Scientist: This site on a bacterial reactive intermediate/imine deaminase mixes hydrophobic side chains with acidic groups and exposed loop backbone. How does a nanobody cover the greasy parts without leaving polar groups stripped of water and short of partners?

The target sequence is: MRTLVLAAMLAGLPAQAALADDRDASEKAESEIVFHTTEAAKKAGFPFSKAVEADGWIFLSGELGIKEGSGLVPGGIAPETRQTMLNIRQTLADQGLGMDRIVKCTAFLADMAEWPAFNTVYKEFFKDNYPARSALGASGLALNARVEIECIARR

The starting nanobody is: QVQLQESGGGLVQAGSSLRLACAATGSSISNYEMGWYRQAPGKQRGMVAIIVFLIFKVYADSVKGRFTISRDNAKNTVYLQMNSLKPEDTATYYCHAEPTIKSRRSSDDYDYWGQGTQVTVSS

A model of the two together, with the target as the first chain:
Amino acid sequence: MRTLVLAAMLAGLPAQAALADDRDASEKAESEIVFHTTEAAKKAGFPFSKAVEADGWIFLSGELGIKEGSGLVPGGIAPETRQTMLNIRQTLADQGLGMDRIVKCTAFLADMAEWPAFNTVYKEFFKDNYPARSALGASGLALNARVEIECIARR
Amino acid sequence: QVQLQESGGGLVQAGSSLRLACAATGSSISNYEMGWYRQAPGKQRGMVAIIVFLIFKVYADSVKGRFTISRDNAKNTVYLQMNSLKPEDTATYYCHAEPTIKSRRSSDDYDYWGQGTQVTVSS
Repeated sequence: MRTLVLAAMLAGLPAQAALADDRDASEKAESEIVFHTTEAAKKAGFPFSKAVEADGWIFLSGELGIKEGSGLVPGGIAPETRQTMLNIRQTLADQGLGMDRIVKCTAFLADMAEWPAFNTVYKEFFKDNYPARSALGASGLALNARVEIECIARR
Repeated sequence: QVQLQESGGGLVQAGSSLRLACAATGSSISNYEMGWYRQAPGKQRGMVAIIVFLIFKVYADSVKGRFTISRDNAKNTVYLQMNSLKPEDTATYYCHAEPTIKSRRSSDDYDYWGQGTQVTVSS
């Protein structure tokens, strides 16, 4: 069942209120926040969602170069960047979106000296336009990873 | 929607190993958080092992170090390797699937359960 939150929120003029209520309910339904997570994840104590969608904006949790069955992929910054970008691509694809819908990414590097090698792989995942980006050094990343990337996409 | 079929249960002696398999049809397991749960007679169904966000493996304390969950996307199958089995592991084991990416349509948000496979560990 698709839940529309019908709230008597923005009261207005009587005739405008009926249209505002219908348009307000439609706008409120479109502005509802969708948390992409599971009850199993919550019960296991994971304090984050895989992604969150609000008003057509999709906020992805940071991704690492982790592959099922092997954990962090071996080989350092280049294979980790590739796997990280593949994981981001898959999360968007599960929502019917391509990498061209990404508008912003933030890249956390364990060592800024690896920035050129990171860029070489990162740029392969975009065709016509690059998202806005911040890239910065971190004192450490989970699993001793070389890179973590979080992105924001627009539906 | 996904259909789940468990196999690999049986009667074994304490200290033995078993490998359970959960074959999925109708949809890819990559769309779901997959897990194994168990229910002993007179007890509530409890989590044994789950894969969160397709990569993070979580185990109940009672099985940690002895059981390993894994998945094979090409075979659309999830496994539970159970080593050093104890009589306390005797239960019906269920495969479970829960979608991670929530649809704006509620029909895609249902949990799915297999029929269960019996594991009996004799002392």

Colleague: The structures and binding effects here are all predictions, not laboratory findings. Numbering runs sequentially along each chain, with no antibody scheme. At the start, the binder's CDR2 loop lies against target Ala41, Phe46 and Phe48, while CDR3 follows target His36 through Ala40 and reaches the helix bearing Asp94.

Scientist: What does T100S+S106F do in CDR3?

Colleague: It is expected to hurt. Binder Ser100 keeps threonine's backbone hydrogen bond with target Thr37 but loses the packing against Thr38 and Lys50. Binder position 106 has no lasting contact either way, so the missing methyl group is the likelier cause.

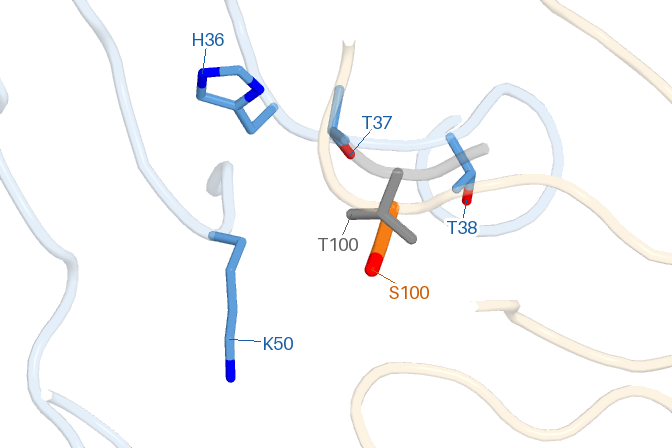
T100S is shown near target Thr37, Thr38 and Lys50, with the old side chain gray, the new one orange and target residues blue. Here and below, any dashes link polar atoms that lie close in one sampled model; only those that persist from model to model count as bonds in the text.

Scientist: And T100I+I101F, in the same loop?

Colleague: That is a predicted gain, and the mutant becomes the parent sequence. Binder Ile100 retains the backbone bond to target Thr37 and the contact with Lys50. Binder Phe101 meets target His36, Asp94 and Gln95, as isoleucine does, and adds Lys50 and Thr91. The ring plausibly fills the space between strand and helix better, though neither substitution appears alone.

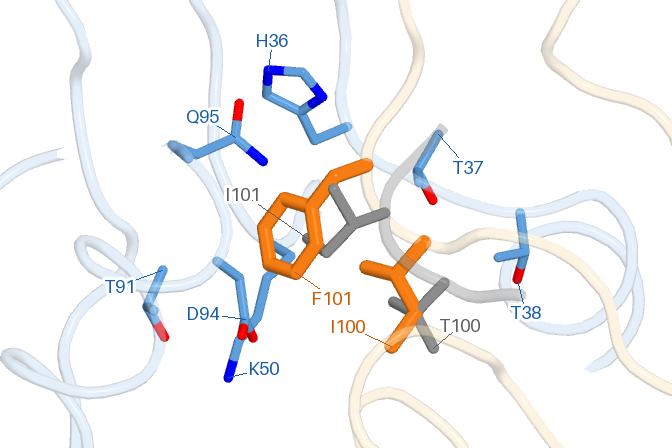
T100I+I101F is shown with target His36, Lys50, Thr91 and Gln95.

Scientist: How about S30R+N31Y+L54N+S107G?

Colleague: This mutant is expected to be a weaker binder. In CDR1, Arg30 and Tyr31 replace glancing contacts with packing on target Gln90 and Asp94, respectively. CDR2's Asn54 settles against target Glu68, and CDR3's position 107 stays unengaged. However, binder Glu33 loses its hydrogen bond to target Thr38, which may outweigh the added packing.

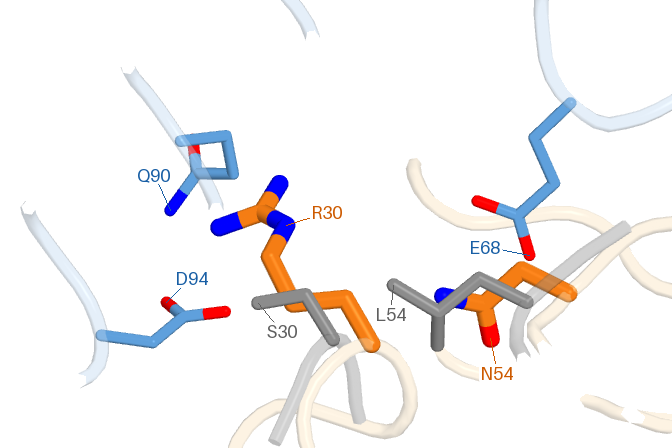
S30R+L54N is shown with target Glu68, Gln90 and Asp94.

Scientist: What happens with S30T+F53W?

Colleague: It is inferior by the score. In CDR2, Trp53 touches the same target residues as phenylalanine: Thr37, Ala41, Phe48, Ser49 and Lys50. Binder Thr30, like serine, only grazes the target. The contacts don't explain the loss.

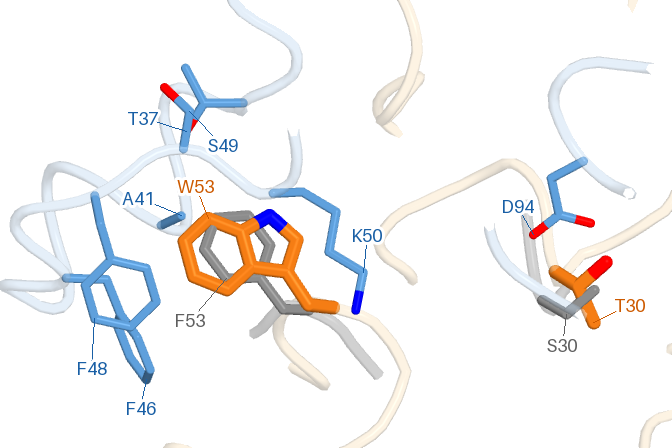
S30T+F53W is shown with target Ala41, Phe48, Lys50 and Asp94.

Scientist: And F53S+V58L+P99A+R105K, across CDR2 and CDR3?

Colleague: It is less likely to bind, by the model. Binder Ser53 gives up the ring's packing and merely brushes target Phe46, while binder position 58 trades target Ala44 and Phe46 for Lys43. The CDR3 positions make little contact before or after. Emptying the ring's pocket probably contributes.

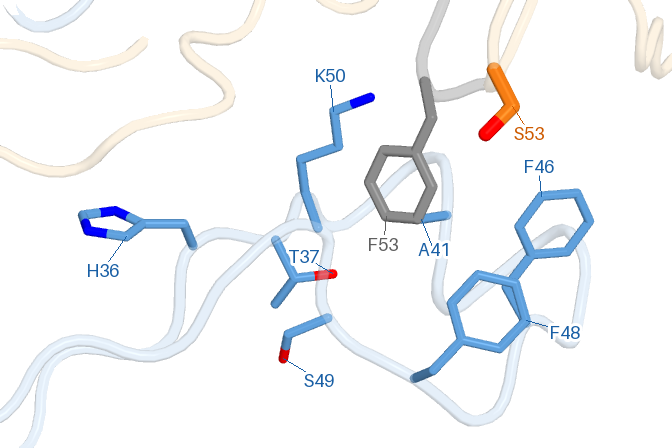
F53S is shown among target Ala41, Phe46, Phe48 and Lys50.

Scientist: What about L54Y+E98T?

Colleague: A predicted loss. In CDR3, Glu98 hydrogen bonds to the backbone of target Glu39 and Ala40, at the start of a helix, where exposed amides suit a carboxylate. The shorter threonine only rests against target Thr38, and binder Ile100 and Lys102 lose their bonds to target Thr37. Binder Tyr54 gains target Lys50, apparently without compensating.

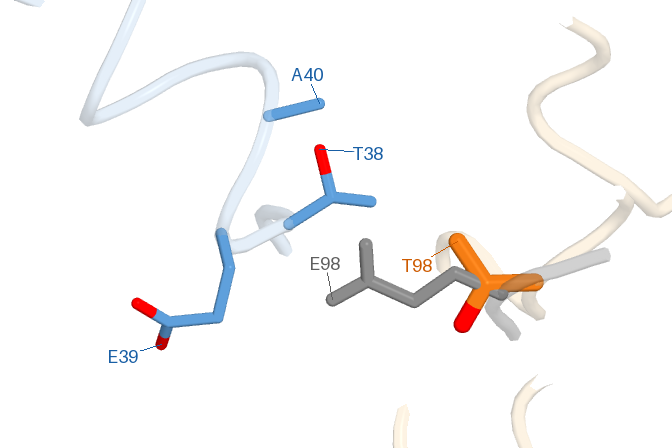
E98T is shown beside target Thr38, Glu39 and Ala40.

Scientist: How does E33D+F53W+L54N+I55W fare?

Colleague: It is expected to be a stronger binder and becomes the parent sequence. CDR1's Asp33 preserves the hydrogen bond to target Thr38 with a shorter side chain. Binder Trp53 adds target Phe46, Trp55 keeps target Ile66, and Asn54 hardly meets target Glu68. Binder Ser30 now hydrogen bonds to target Asp94, and Asn31 packs there too, although binder Val58 loses its packing and Glu98 its bond to target Ala40. Both F53W and L54N also occur in losing mutants, so the benefit may depend on the combination.

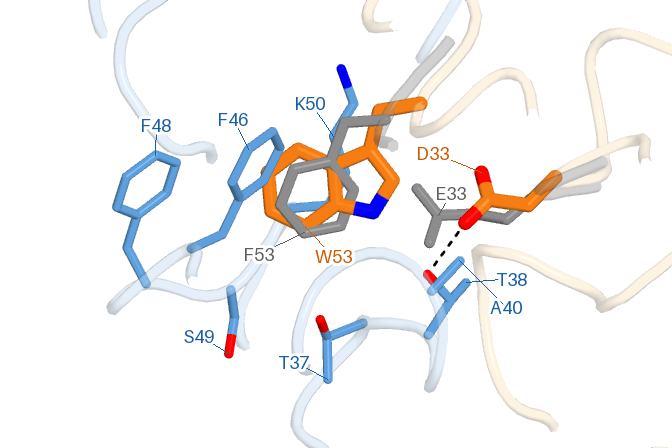
E33D+F53W is shown with target Thr38, Phe46, Phe48 and Lys50.

Scientist: What does S30T+S103R do?

Colleague: It is about level by the score, so the parent sequence stays. Binder Thr30 keeps the hydrogen bond to target Asp94 and adds one to Gln90, while CDR3's position 103 finds no steady partner. An exposed hydrogen bond may bring little, because water offers the same.

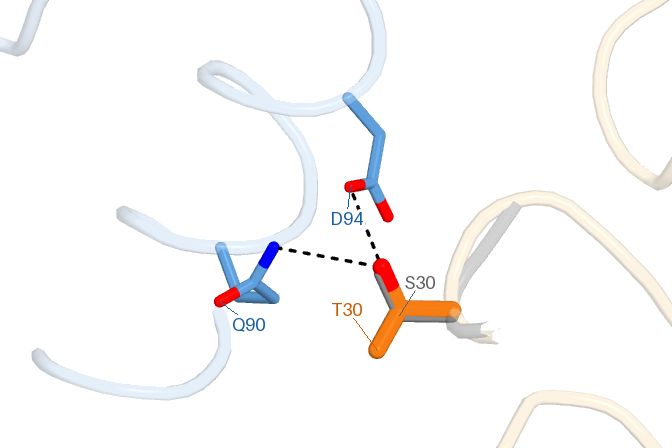
S30T is shown beside target Gln90 and Asp94.

Scientist: And D33Q+R105K?

Colleague: That pair is expected to hurt. Binder Gln33 still hydrogen bonds to target Thr38, and position 105 remains unengaged. Binder Ser30 and Asn31 lose their hold on target Asp94, though other contacts appear, including binder Val58 with target Ala44. The longer, neutral glutamine may shift how the loops sit.

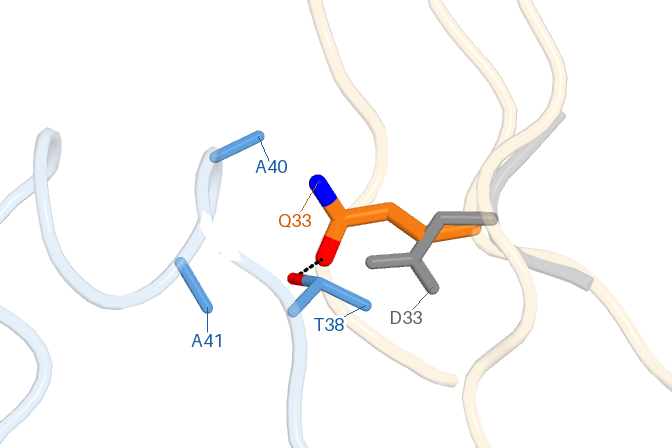
D33Q is shown near target Thr38, Ala40 and Ala41.

Scientist: What follows from S30G+E98H?

Colleague: A large predicted loss. Binder Gly30 lacks the hydroxyl that bonds to target Asp94, and binder His98 touches target Thr38 but loses the bond to Glu39's backbone. Polar anchors disappear in both loops, so the blame can't be divided, but histidine, like threonine, fails to reproduce glutamate's bonding.

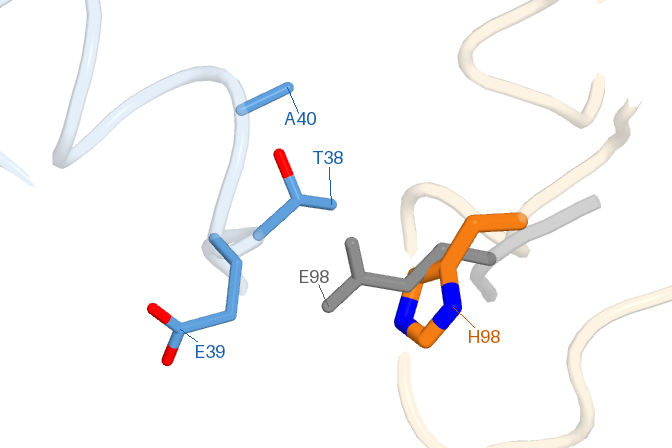
E98H is shown with target Thr38, Glu39 and Ala40.

Scientist: Suppose CDR3 carries I100F+F101Y+K102Y+R104E.

Colleague: That mutant is far less likely to bind, by the model. Binder Phe100 loses target Lys50. Binder Tyr101 hydrogen bonds to target Thr91 but leaves Ala51. Binder Tyr102 drops lysine's bond to the target Thr37 backbone and lies against Val34, which binder position 104 largely releases. The added bulk may fit poorly along this strand, though no single cause is isolated.

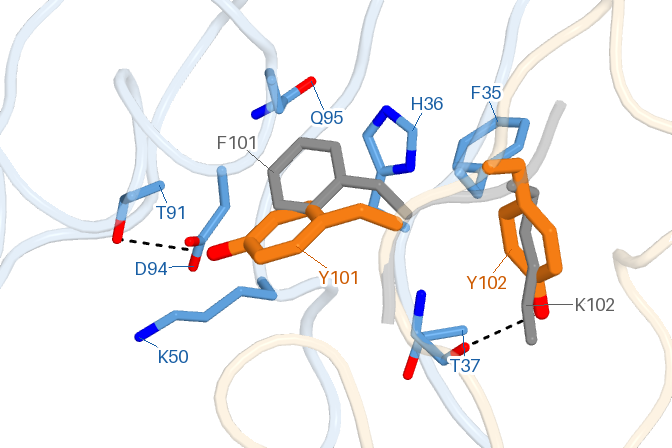
F101Y+K102Y is shown with target His36, Thr37 and Thr91.

Scientist: What about D33S+W53M+W55H+S106I?

Colleague: It comes out inferior by the score. Binder Ser33 loses the hydrogen bond to target Thr38. Binder Met53 keeps target Phe48, Ser49 and Lys50 but loses Thr37, Ala41 and Phe46, suggesting that a flexible chain covers this pocket less well than a ring. Binder His55 still meets target Ile66, and Ile106 scarcely reaches the target.

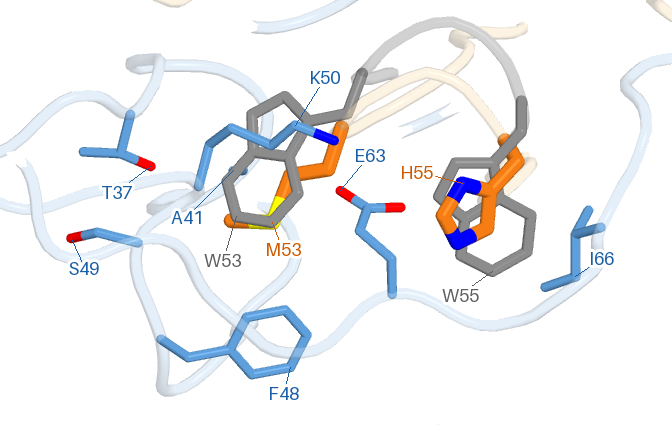
W53M+W55H is shown with target Phe48, Ser49, Lys50 and Ile66.

Scientist: And N31S+F56M+F101L+K102V?

Colleague: It is expected to be a much weaker binder. Binder Leu101 loses target Lys50 and Ala51 while picking up Asp94, and binder Val102 cannot make lysine's side-chain bond to target Thr37. In CDR2, Met56 keeps target Phe46 but loses Ala44. The hydrogen bond to target Asp94 passes from binder Ser30 to Ser31. Removing both rings and the lysine plausibly accounts for the drop.

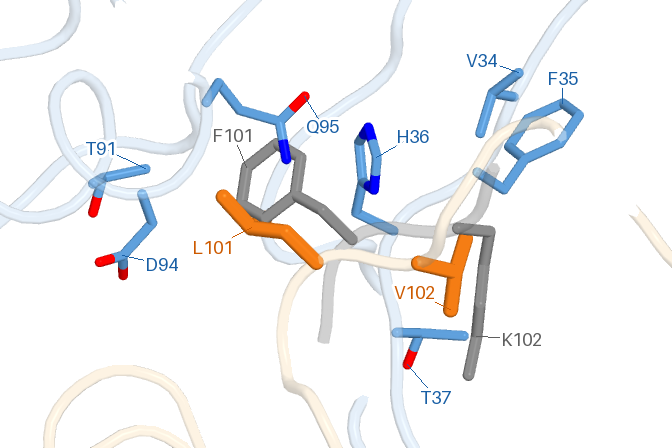
F101L+K102V is shown with target His36, Thr37, Thr91 and Gln95.

Scientist: How does S30T+N31K+W55F+R105G compare?

Colleague: Predicted binding is essentially unchanged, and the parent sequence stays. Binder Thr30 and Lys31 preserve the contacts with target Asp94. Binder Phe55 keeps target Ile66 and adds Lys67, Glu68 and Gly71, while binder Gly105 only skims the surface. These positions seem tolerant, and extra contacts need not mean improvement.

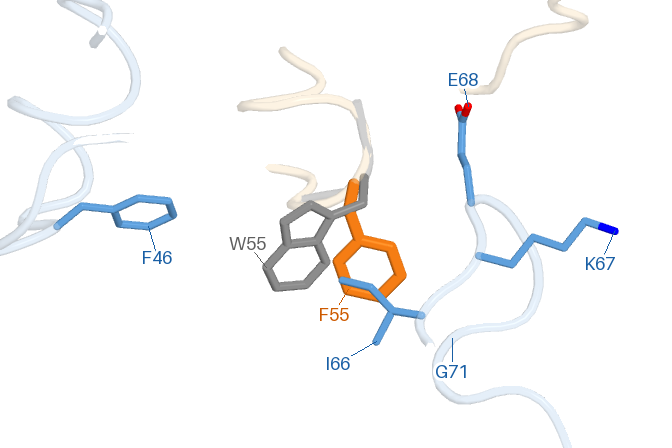
W55F is shown beside target Ile66, Lys67, Glu68 and Gly71.

Scientist: What does N31A+K57R+R104P+D111N do?

Colleague: It is expected to help, and this mutant becomes the parent sequence. In CDR2, Arg57 forms a salt bridge with target Glu68, where lysine only packs. Binder Ala31 stays against target Asp94 and adds a hydrogen bond through its own backbone. Pro104 keeps target Val34 and may stiffen CDR3, whose position 111 has no stable contact. Binder Ile100 regains its backbone bond with target Thr37, and Phe101 exchanges target Lys50 for Ile58. Any of these could contribute.

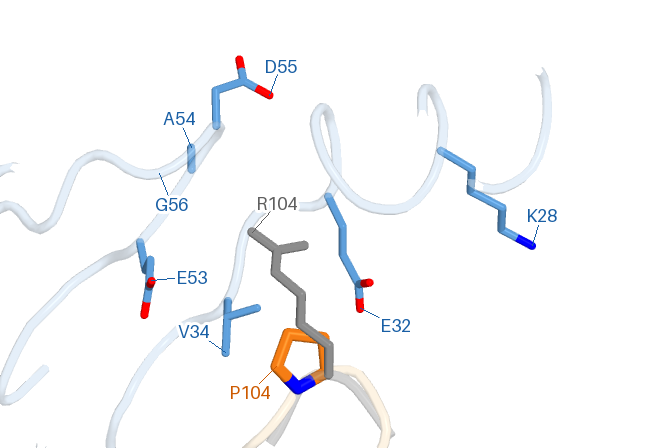
R104P is shown near target Glu32, Val34 and Glu53.

Scientist: And D33K+W53F+E98Y+P99G?

Colleague: It is far inferior by the score. The model cannot place this mutant reliably, so its contacts are unknown. It removes the binder carboxylates that bond to target Thr38 and Glu39, shrinks the ring at 53 and may loosen CDR3 through glycine, but these are only possible reasons.

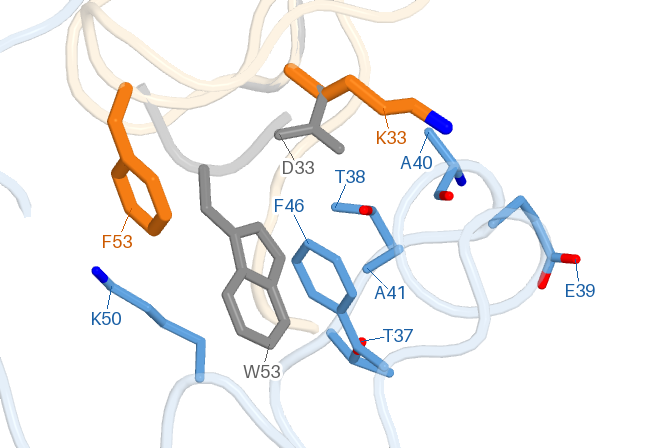
D33K+W53F is laid onto the parent sequence's pose, near target Thr38, Glu39 and Phe46.

Scientist: What about N54T+F101R?

Colleague: That is expected to hurt greatly. Binder Arg101 keeps target His36 and Gln95 but loses Ala51, Ile58 and Thr91, and binder Ala31 loses its bond to target Asp94. Binder position 54 stays peripheral, so the likelier problem is a charged group in a partly hydrophobic pocket.

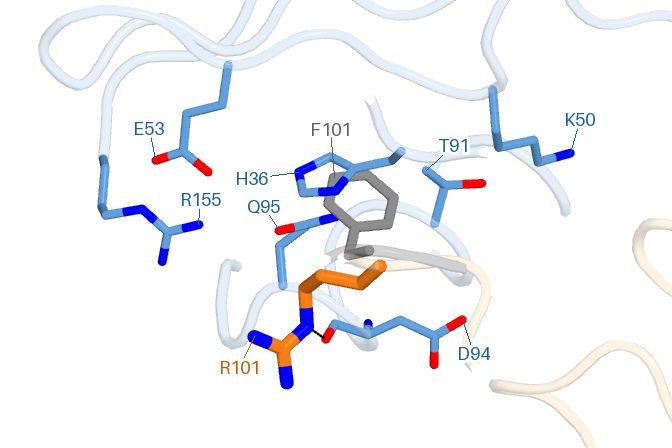
F101R is shown with target His36, Thr91, Asp94 and Gln95.

Scientist: Which design is best overall?

Colleague: The one carrying N31A+E33D+F53W+L54N+I55W+K57R+T100I+I101F+R104P+D111N. It is expected to be a much stronger binder than the starting nanobody, and its interface is predicted with confidence.

Its sequence is: QVQLQESGGGLVQAGSSLRLACAATGSSISAYDMGWYRQAPGKQRGMVAIIVWNWFRVYADSVKGRFTISRDNAKNTVYLQMNSLKPEDTATYYCHAEPIFKSPRSSDDYNYWGQGTQVTVSS

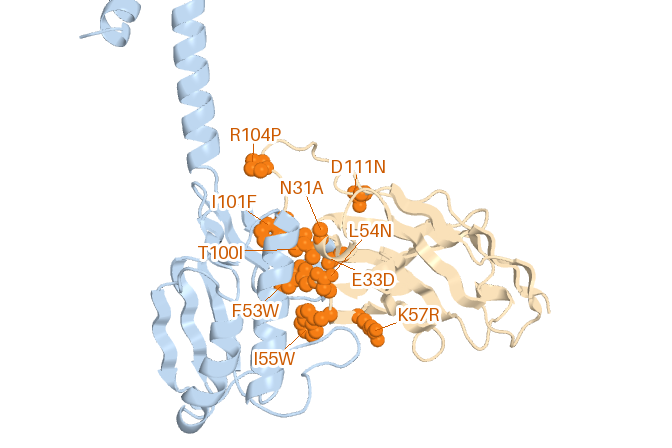
The whole final complex is shown with the target pale blue, the binder pale orange and side chains that differ from the start as orange spheres.

Scientist: So what does this target want from a binder?

Colleague: The predictions favor aromatic anchors: binder Trp53 among target Ala41, Phe46 and Phe48, supported by binder Val52 and Phe56, and binder Phe101 among target His36, Ala51, Ile58 and Thr91. They also favor well-placed polar partners: binder Asp33 for target Thr38, Glu98 for the target Glu39 backbone, and Ile100's backbone and Lys102 for target Thr37. At the edges, a small hydroxyl side chain at binder position 30 suits target Asp94, while binder Arg57 and framework Arg71 pair with target Glu68.

They disfavor mutants that lose the ring at binder position 53 or 101, replace the acid at 33 or 98, or crowd positions 100 to 102 with aromatics. Because the substitutions come in groups, these preferences are inferences from combinations.